Target, a metallopeptidase family protein from Eubacteriales: MSELNFPSVEVIENILSEIIDEIPEPFFEGLNGGIILVESPKPHPQSQAQLPLYIMGEYVSNALGKQIKIYYGSFKKVHPDASLESLKALLKHTLIHEFTHHLEYRAGLRDLEIQDAKDLQHYKSKLKG

Starting antibody Fv: VH: EVQLVQSGAEVKKPGESLKISCKGSGYTGKFSYMHWVRQAPGQRLEWMGSINLRTGKPAYNQKFKDRFVFSLDTSVSTAYLQISSLKAEDTAVYYCARLKLSNTFYWGQGTTVTVSS VL: DIQMTQSPSSVSASVGDRVTITCSASQGDSDPLNWYQQKPGKAPKLLIYHADKLKSGVPSRFSGSGSGTDFTLTISSLQPEDFATYYCQYGLGTIATFGGGTKLEIK

Modelled complex:
């Protein structure tokens, strides 16, 4: 019955879509694999039964390209009682963190990427509310 | 429930062109992809490519780069597949499919295209 | 490029039989592997997403398993309405790849 307090995958998908729509298009440059919401939790390799540790999101580079994964199951495990408002803030924080990895990767490849990192850092400072 | 509604069946002759529409609600300005998938009679599903619903930037399967054009009219929430210089082997059902964040598809009902002399 | 190899290409089976369909990716890390059912004249219908998650409203006789490069769809007790073509699907954002399909026919 823990699921009574946690929104469905569909609700979280809608919230994440709203957050994604707010991100400026230049930030998506080179992110050809997009953003995926994964229903399963992802335990951290260092996770222990007494003190579970979960990966909330990750930036992945594979044969097809660059992708951000957000783990719905990890949010459900770590924040089972969070309000929708709290979940939106947590999802946004996680997503911006993964975009930071993407932008840091890009910063090594182009002269203009330093400004993108500064813009993201400014944006991140506003998320610490 | 989101639905994708495609334009009706087409009967064409070789050398002609056509434009299939795929209308949905609520995807204007959203970060997502519309995919196009072809299925010739009795054949497997064949991925043709996709178009970014925010930017209109297409990505094509190499096989479909020649005579196939994806486009987007955000003012009416409609994606288009244009096929020029039609050939008999273009006879197929053409599906649009919108990618969800779960990396699964909402499918249109399909548009049957028949190309015969 | 990721290639999806689906087998068998066809299966002849009877109502009540157990049917297993496999899908292999040419490269690992194919987490968002999905299974679809398609009946003639209809758009594909999602059965299983993310390898092992049953879509709401799909009968429990359908199940999925696997990880990495190798995935399996199982129908535990075949019903008349299950005679269809089944596809695995993998994709990232701008790209999708479908398996070659498995046509499940009545024996």
């Amino acid at each position: 019955m823990s699921e009574l307090n946690f929104p469905s995958v569909e609700v979280i998908e809608n919230i994440l879509s709203e957050i994604i729509d707010e991100i400026p298009e230049p930030f998506f440059e080179g992110l050809n694999g997009g953003i995926i919401l994964v229903e399963s939790p992802k335990p951290h390799p260092q996770s222990q039964a007494q003190l579970p540790l979960y990966i909330m999101g990750e930036y992945v580079s594979n044969a097809l390209g660059k992708q951000i994964k957000i783990y719905y199951g990890s949010f459900k495990k770590v924040h089972p009682d969070a309000s929708l408002e709290s979940l939106k803030a947590l999802l946004k924080h996680t997503l911006i963190h993964e975009f930071t990895h993407h932008l840091e990767y890009r910063a090594g490849l182009r002269d203009l990427e330093i400004q993108d990192a500064k813009d993201l850092q400014h944006y991140k400072s506003k998320l610490k509310g | 429930e989101v639905q994708l509604v495609q334009s009706g069946a087409e009967v064409k002759k070789p050398g002609e062109s056509l434009k299939i529409s795929c209308k949905g609600s609520g995807y204007t300005g959203k970060f997502s992809y519309m995919h196009w998938v072809r299925q010739a009679p009795g054949q497997r599903l064949e991925w043709m490519g996709s178009i970014n619903l925010r930017t209109g930037k297409p990505a094509y399967n190499q096989k479909f780069k020649d005579r196939f054009v994806f486009s987007l009219d955000t003012s009416v929430s409609t994606a288009y597949l244009q096929i020029s210089s039609l050939k008999a082997e273009d006879t197929a059902v053409y599906y649009c499919a919108r990618l969800k964040l779960s990396n699964t598809f909402y499918w249109g009902q399909g548009t049957t295209v028949t190309v015969s002399s | 490029d990721i290639q999806m190899t689906q087998s068998p290409s066809s299966v002849s089976a009877s109502v009540g039989d157990r049917v297993t369909i496999t899908c292999s990716a040419s490269q690992g890390d194919s987490d968002p592997l999905n299974w679809y059912q398609q009946k003639p004249g209809k758009a594909p219908k999602l059965l299983i997403y993310h390898a092992d998650k049953l879509k709401s409203g799909v009968p429990s006789r359908f199940s999925g398993s696997g990880s990495g490069t190798d995935f399996t769809l199982t129908i535990s007790s075949l019903q008349p309405e299950d005679f269809a073509t089944y596809y695995c699907q993998y994709g990232l954002g701008t790209i999708a790849t479908f398996g070659g399909g498995t046509k499940l026919e009545i024996k």

The site includes a helical face with exposed acids (Glu13, Asp21, Glu25) and hydrophobic side chains (Leu16, Ile20, Phe28). It continues across the strand from Ile35 to Val38 and the loops around Asn32 and Leu64. Binder residues are marked VH or VL, and unmarked residues belong to the target. Numbering runs sequentially along each chain and follows no antibody scheme. All structures and outcomes here are computed, and none has been confirmed by experiment.

Problem 1. VH Arg54, in CDR-H2, forms a salt bridge with Glu25 and a hydrogen bond to the Ile23 backbone. What does VH R54Y do?

Solution. Predicted binding is weaker, so the starting design remains the incumbent. Tyrosine rests against Glu25 but reproduces neither polar interaction. A neutral ring is probably a poor substitute for a long, positively charged hydrogen-bond donor beside this acid.

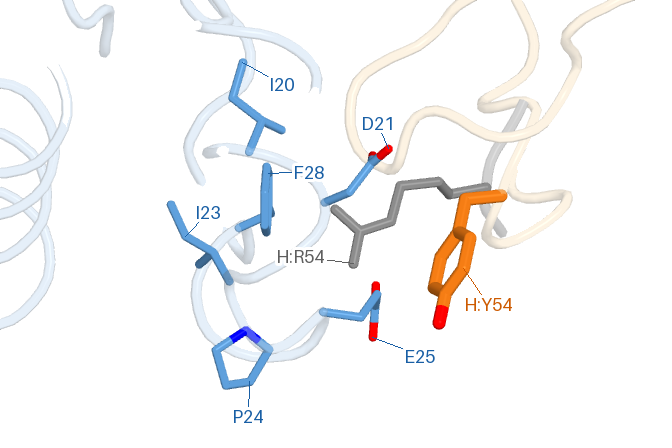
VH R54Y near Ile23, Glu25 and Phe28, with the old side chain gray, the new one orange and target residues blue. Each close-up shows one of several predicted models, with close polar atoms joined by dashes; the text counts only contacts that most of the models share.

Problem 2. VL Leu92, in CDR-L3, lies against Leu64. How does VL L92Y fare?

Solution. Predicted binding is about the same, and the incumbent stays. Tyrosine spreads over Gly33, Leu64, Gly65 and Gln67 and hydrogen-bonds to the Gly65 backbone. The cost of stripping water from its hydroxyl may offset the wider contact.

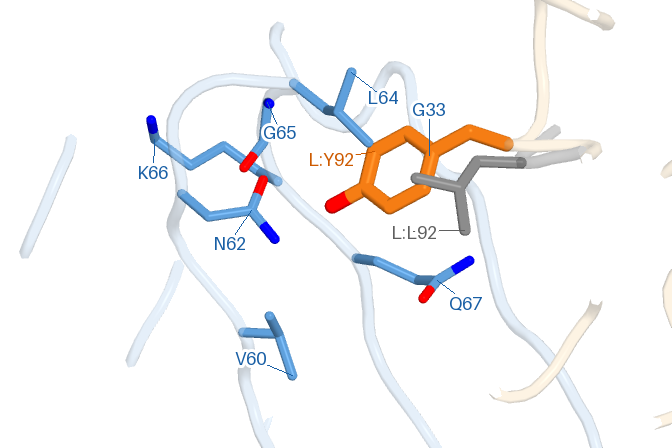
VL L92Y beside Gly33, Leu64, Gly65 and Gln67.

Problem 3. VH Asn52 grazes Glu25, VL Gln27 grazes Ala63, and the framework residue VL Tyr49 leans on Glu39 and hydrogen-bonds to it. What follows from VH N52W + VL Q27N + VL Y49H?

Solution. There is little change in predicted binding, and the candidate is dropped. VH Trp52 covers Glu25 and Phe28, while VL Asn27 only brushes Leu64 and VL His49 hardly reaches Glu39. VH Arg54 loses its salt bridge, and VH Phe31 loses touch with Phe28. Gains and losses plausibly cancel.

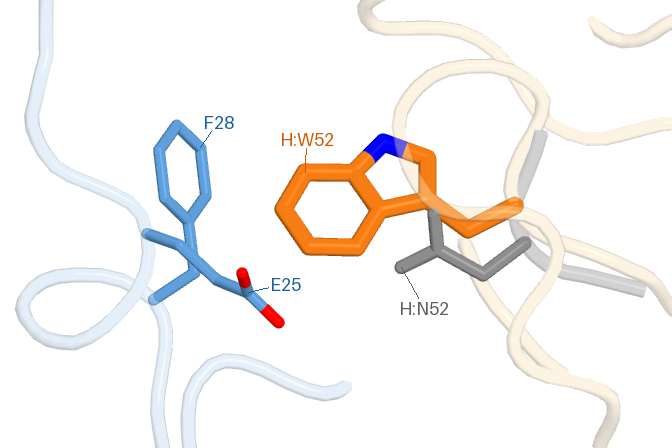
VH N52W beside Glu25 and Phe28.

Problem 4. VL Tyr90, in CDR-L3, has only glancing contact with Leu64. What is the effect of VL Y90M?

Solution. Predicted binding holds level, so the tyrosine stays. Methionine makes no lasting contact with the target, suggesting a peripheral position. VL Thr94 also loses its hydrogen bonds to Asn32, with no evident penalty.

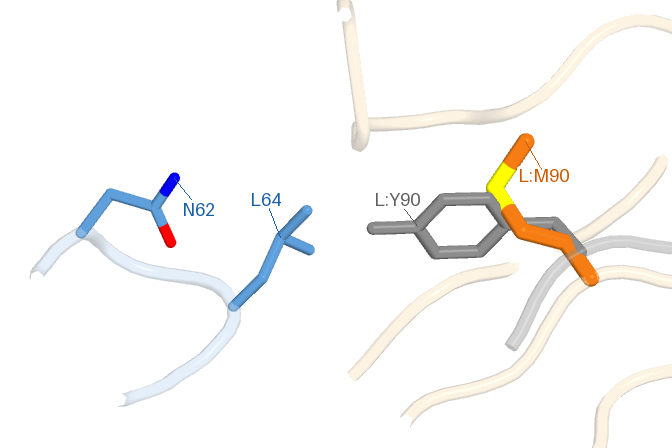
VL Y90M near Asn62 and Leu64.

Problem 5. In CDR-H3, VH Leu101 sits among Glu13, Leu16, Ile20 and Ile35, and VH Asn103 meets Ile36. VL Thr94 bonds to the Asn32 backbone through both side chain and main chain. How does VH L101Y + VH N103G + VL T94V compare?

Solution. The candidate has weaker predicted binding and is set aside. VH Tyr101 keeps its main-chain bonds to Glu13 and Leu37 and reaches Ser17, but gives up Leu16 and Ile35. Glycine largely releases Ile36, and valine has no hydroxyl to offer Asn32. Any of these losses could contribute.

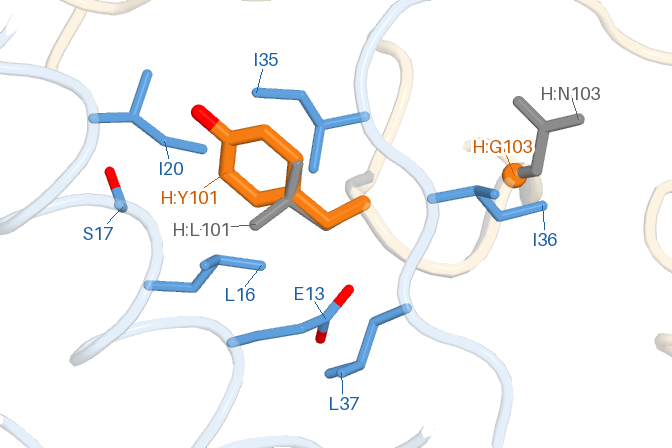
VH L101Y + VH N103G among Leu16, Ile20, Ile35, Ile36 and Leu37.

Problem 6. VH Tyr33, in CDR-H1, skims Leu31 and Asn32. What happens with VH Y33W?

Solution. Predicted binding is stronger, and this candidate becomes the incumbent. Tryptophan lies against Asn32 and Gly34, while nearby VH Phe31 gains contact with Leu31 and Ile35. Glycine leaves the loop backbone exposed, and the broader indole probably reaches a surface that tyrosine cannot cover.

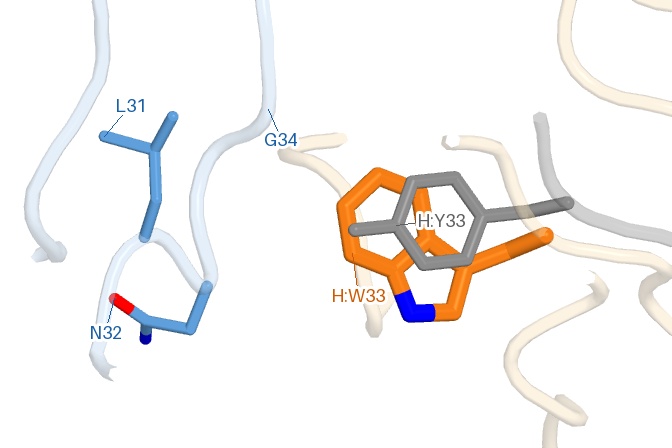
VH Y33W beside Leu31, Asn32 and Gly34.

Problem 7. VH Phe31 now nestles among Ile20, Phe28, Leu31, Gly34 and Ile35. What does VH F31M do?

Solution. Predicted binding is far weaker, and phenylalanine is retained. Methionine holds only Ile20 and Phe28, and neighbouring VH Lys30 loses a salt bridge with Asp21. Hydrophobicity alone seems insufficient: a thin, flexible chain does not span helix, loop and strand as the rigid ring does.

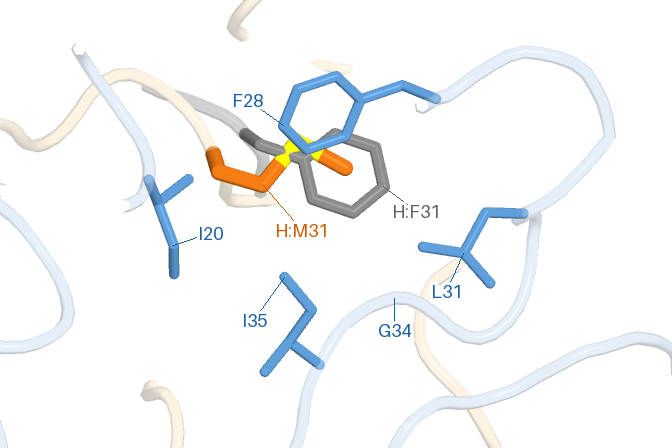
VH F31M among Ile20, Phe28, Leu31, Gly34 and Ile35.

Problem 8. In the incumbent, VL Leu92 touches Gly33, Leu64 and Gln67. How does VL L92F fare?

Solution. The mutation gives stronger predicted binding and is carried forward. Phenylalanine keeps those neighbours and adds Asn32, Asn62, Gly65 and Lys66. It may provide an aromatic surface across both loops without the burden of burying a hydroxyl. Tyrosine was tried before VH Y33W, however, so the two rings are not compared on equal terms.

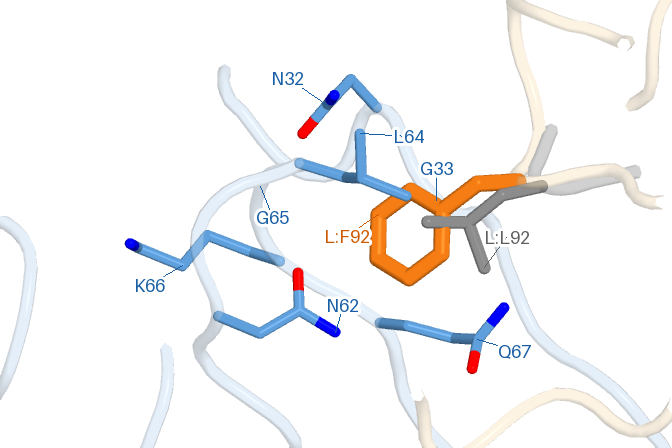
VL L92F with Asn32, Gly33, Asn62 and Leu64 through Gln67.

Problem 9. VH Gly29 brushes Asp21, VH Thr55 rests on Glu25, and VH Ser102 lightly touches Glu13 and Leu37. What comes of VH G29L + VH T55S + VH S102T?

Solution. Predicted binding is essentially unchanged, and the incumbent stands. Leucine finds no steady partner, serine loosens the contact with Glu25, and threonine only skims Val9, Glu13 and Leu37. These side chains appear to lie at the margins of the interface.

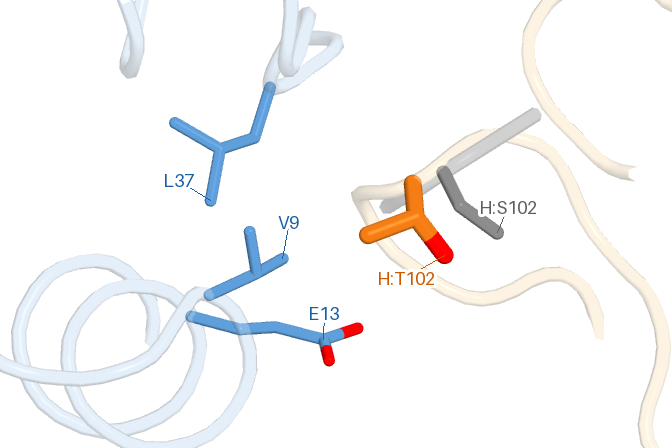
VH S102T near Val9, Glu13 and Leu37.

Problem 10. VH Trp33 covers Asn32 and Gly34. VH Arg54 pairs with Glu25, touches Phe28 and bonds to the backbones of Ile20 and Ile23, while VH Thr55 meets Glu25. What is the result of VH W33F + VH R54G + VH T55N?

Solution. Much weaker predicted binding rules the candidate out. VH Asn55 hydrogen-bonds to Glu25, but VH Phe33 scarcely reaches Gly34 and VH Gly54 has no stable contact. Losing the indole and the arginine probably both matter, as the earlier single mutations suggest, though their shares cannot be separated.

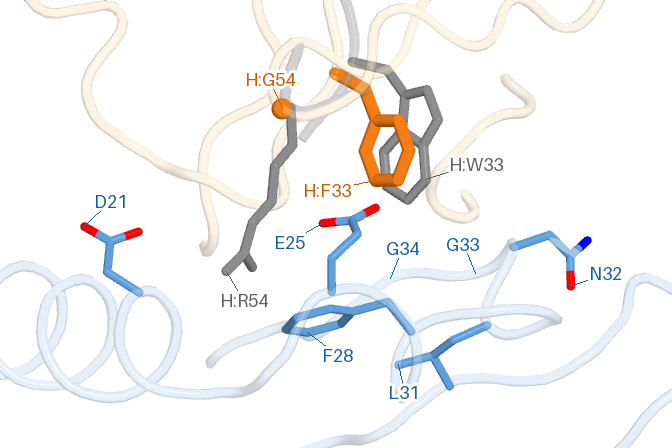
VH R54G + VH W33F near Glu25, Phe28, Asn32 and Gly34.

Problem 11. VH Lys30 forms a salt bridge with Asp21, VL Asp31 grazes Gln67 and Lys69, and VL Tyr49 hydrogen-bonds to Glu39. How does VH K30D + VL D31T + VL Y49R compare?

Solution. Predicted binding comes out weaker, and none of the mutations is kept. VL Arg49 makes a salt bridge with Glu39 and VL Thr31 stays marginal, but the bridge to Asp21 disappears and VH Phe31 loses Ile20. Repulsion between VH Asp30 and Asp21 is a plausible cause, although no candidate isolates it.

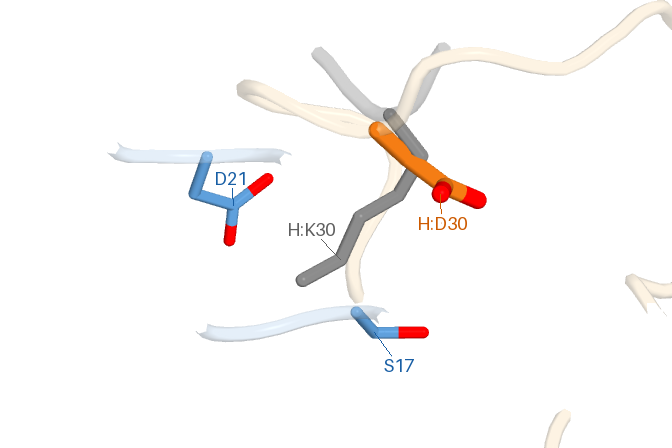
VH K30D beside Ser17 and Asp21.

Problem 12. VH Lys100 just reaches Glu13, VH Ser102 brushes Glu13 and Leu37, and VL Pro32 has no steady contact in the incumbent. What does VH K100R + VH S102T + VL P32L do?

Solution. Predicted binding is stronger, and all three mutations enter the incumbent. VH Arg100 forms a salt bridge with Glu13, while VH Thr102 remains peripheral. VL Leu32 grazes Ile36 and Gln67, and VL Asp31 and VL His50 gain contact with Val38. The new charge pair and a closer fit of VL against the strand are both reasonable explanations, but neither is tested alone.

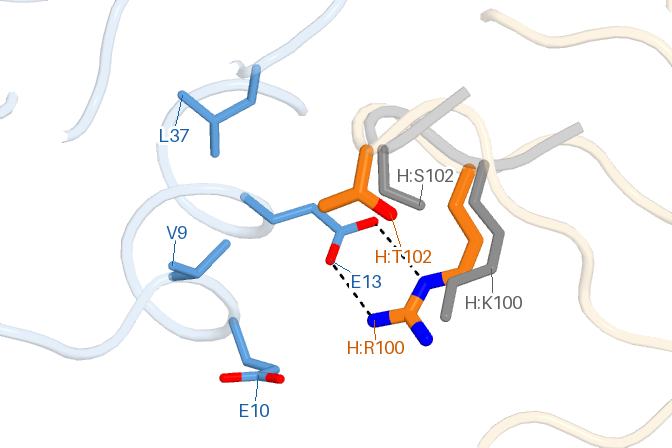
VH S102T + VH K100R near Val9, Glu10, Glu13 and Leu37.

Problem 13. VH Leu101 lies along Glu13, Leu16, Ser17 and Ile20, its backbone bonded to that of Leu37. What happens with VH L101R?

Solution. The two designs are about even in predicted binding, so leucine stays. Arginine preserves the Leu37 bond and the contacts with Glu13 and Ile20, loses Leu16, and hydrogen-bonds to Ser17. Its aliphatic stem probably does much of leucine's job.

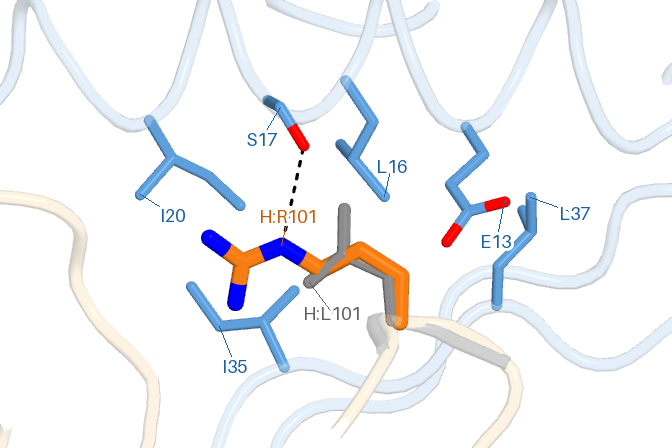
VH L101R among Glu13, Leu16, Ser17, Ile20 and Leu37.

Problem 14. VH Thr28 skims Asn14 and Ser17, VH Gly29 skims Ser17 and Asp21, and VL Tyr49 contacts and hydrogen-bonds to Glu39. What follows from VH T28V + VH G29D + VL Y49R?

Solution. Predicted binding hardly moves, and the incumbent is kept. VL Arg49 forms salt bridges with Glu10 and Glu39, VH Val28 has no lasting contact, and VH Asp29 brushes Asp21. Exposed salt bridges may bring little net gain, or placing an acid near Asp21 may cancel their benefit.

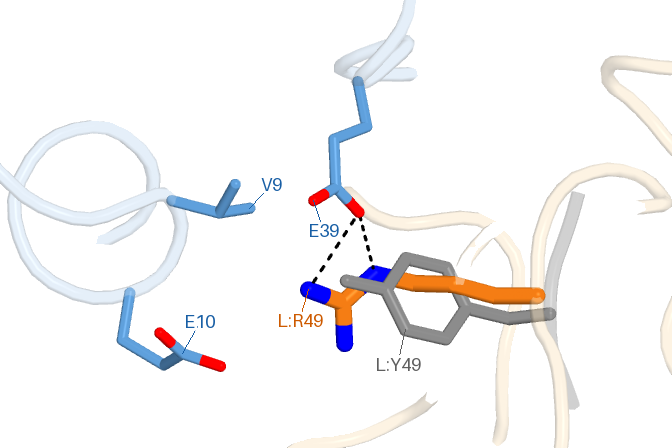
VL Y49R near Val9, Glu10 and Glu39.

Problem 15. VL Thr94 rests against Asn32, and their backbones share a hydrogen bond. What is the effect of VL T94N?

Solution. Predicted binding is similar, and threonine remains. Asparagine loses the close packing but keeps the backbone bond, which suggests that this side chain contributes little.

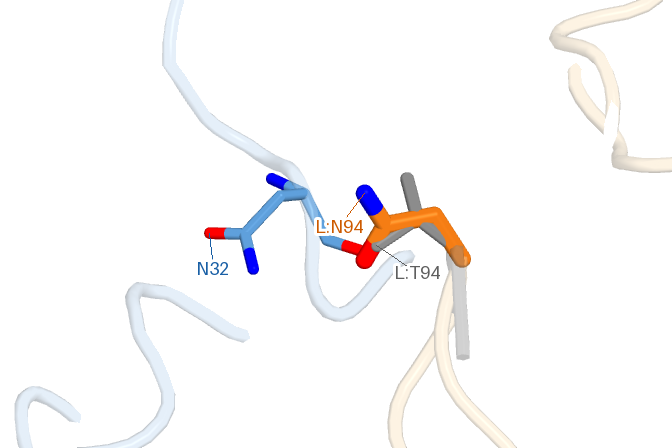
VL T94N beside Asn32.

Problem 16. VH Gly29 makes only faint contact with Ser17 and Asp21. How does VH G29S fare?

Solution. No clear difference in predicted binding emerges, and glycine stays. Serine meets Ser17 and hydrogen-bonds to Asp21. At the rim of the site, that bond may simply replace one with water.

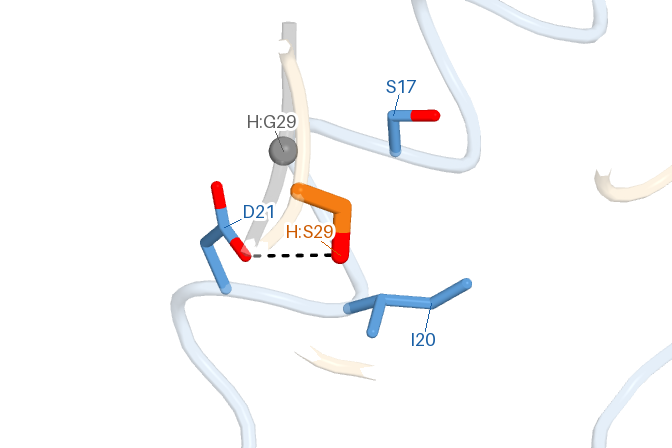
VH G29S near Ser17, Ile20 and Asp21.

The best design overall carries VH Y33W + VH K100R + VH S102T + VL P32L + VL L92F, and its predicted binding is far stronger than that of the start.

Final Fv: VH: EVQLVQSGAEVKKPGESLKISCKGSGYTGKFSWMHWVRQAPGQRLEWMGSINLRTGKPAYNQKFKDRFVFSLDTSVSTAYLQISSLKAEDTAVYYCARLRLTNTFYWGQGTTVTVSS VL: DIQMTQSPSSVSASVGDRVTITCSASQGDSDLLNWYQQKPGKAPKLLIYHADKLKSGVPSRFSGSGSGTDFTLTISSLQPEDFATYYCQYGFGTIATFGGGTKLEIK

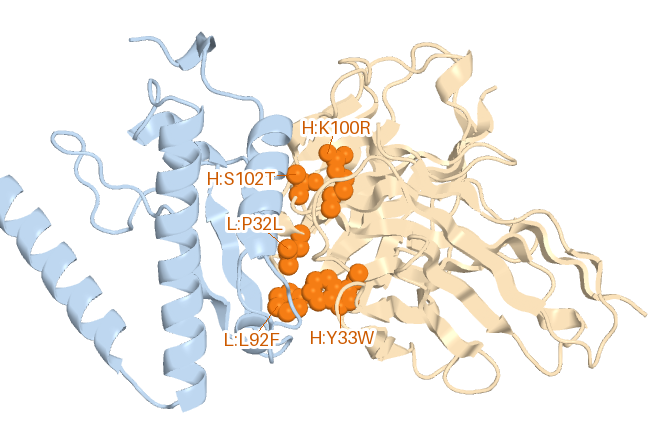
The whole final complex, with the target pale blue, the binder pale orange and side chains that differ from the start as orange spheres.

Against this target, the predictions favor well-placed aromatic rings: VH Phe31 in the hydrophobic patch around Phe28 and Ile35, VH Trp33 over Asn32 and Gly34, and VL Phe92 between Gly33 and the Leu64 loop. Along the acidic helical face they favor positive side chains, most clearly VH Arg54 at Glu25. VH Arg100 at Glu13 and VH Lys30 near Asp21 fit that pattern, though their support, like that for VL Leu32, comes only from combined mutations. VH position 101 bonds to the Leu37 backbone and accepts leucine or arginine, either of which lays aliphatic carbon against Ile20.

The predictions argue against replacing the ring of VH Phe31 with a flexible chain, shrinking VH Trp33, removing VH Arg54 and, more tentatively, putting an acid at VH position 30. Extra polar contacts at the rim, as from VH position 29 or VL position 49, show no clear gain in predicted binding.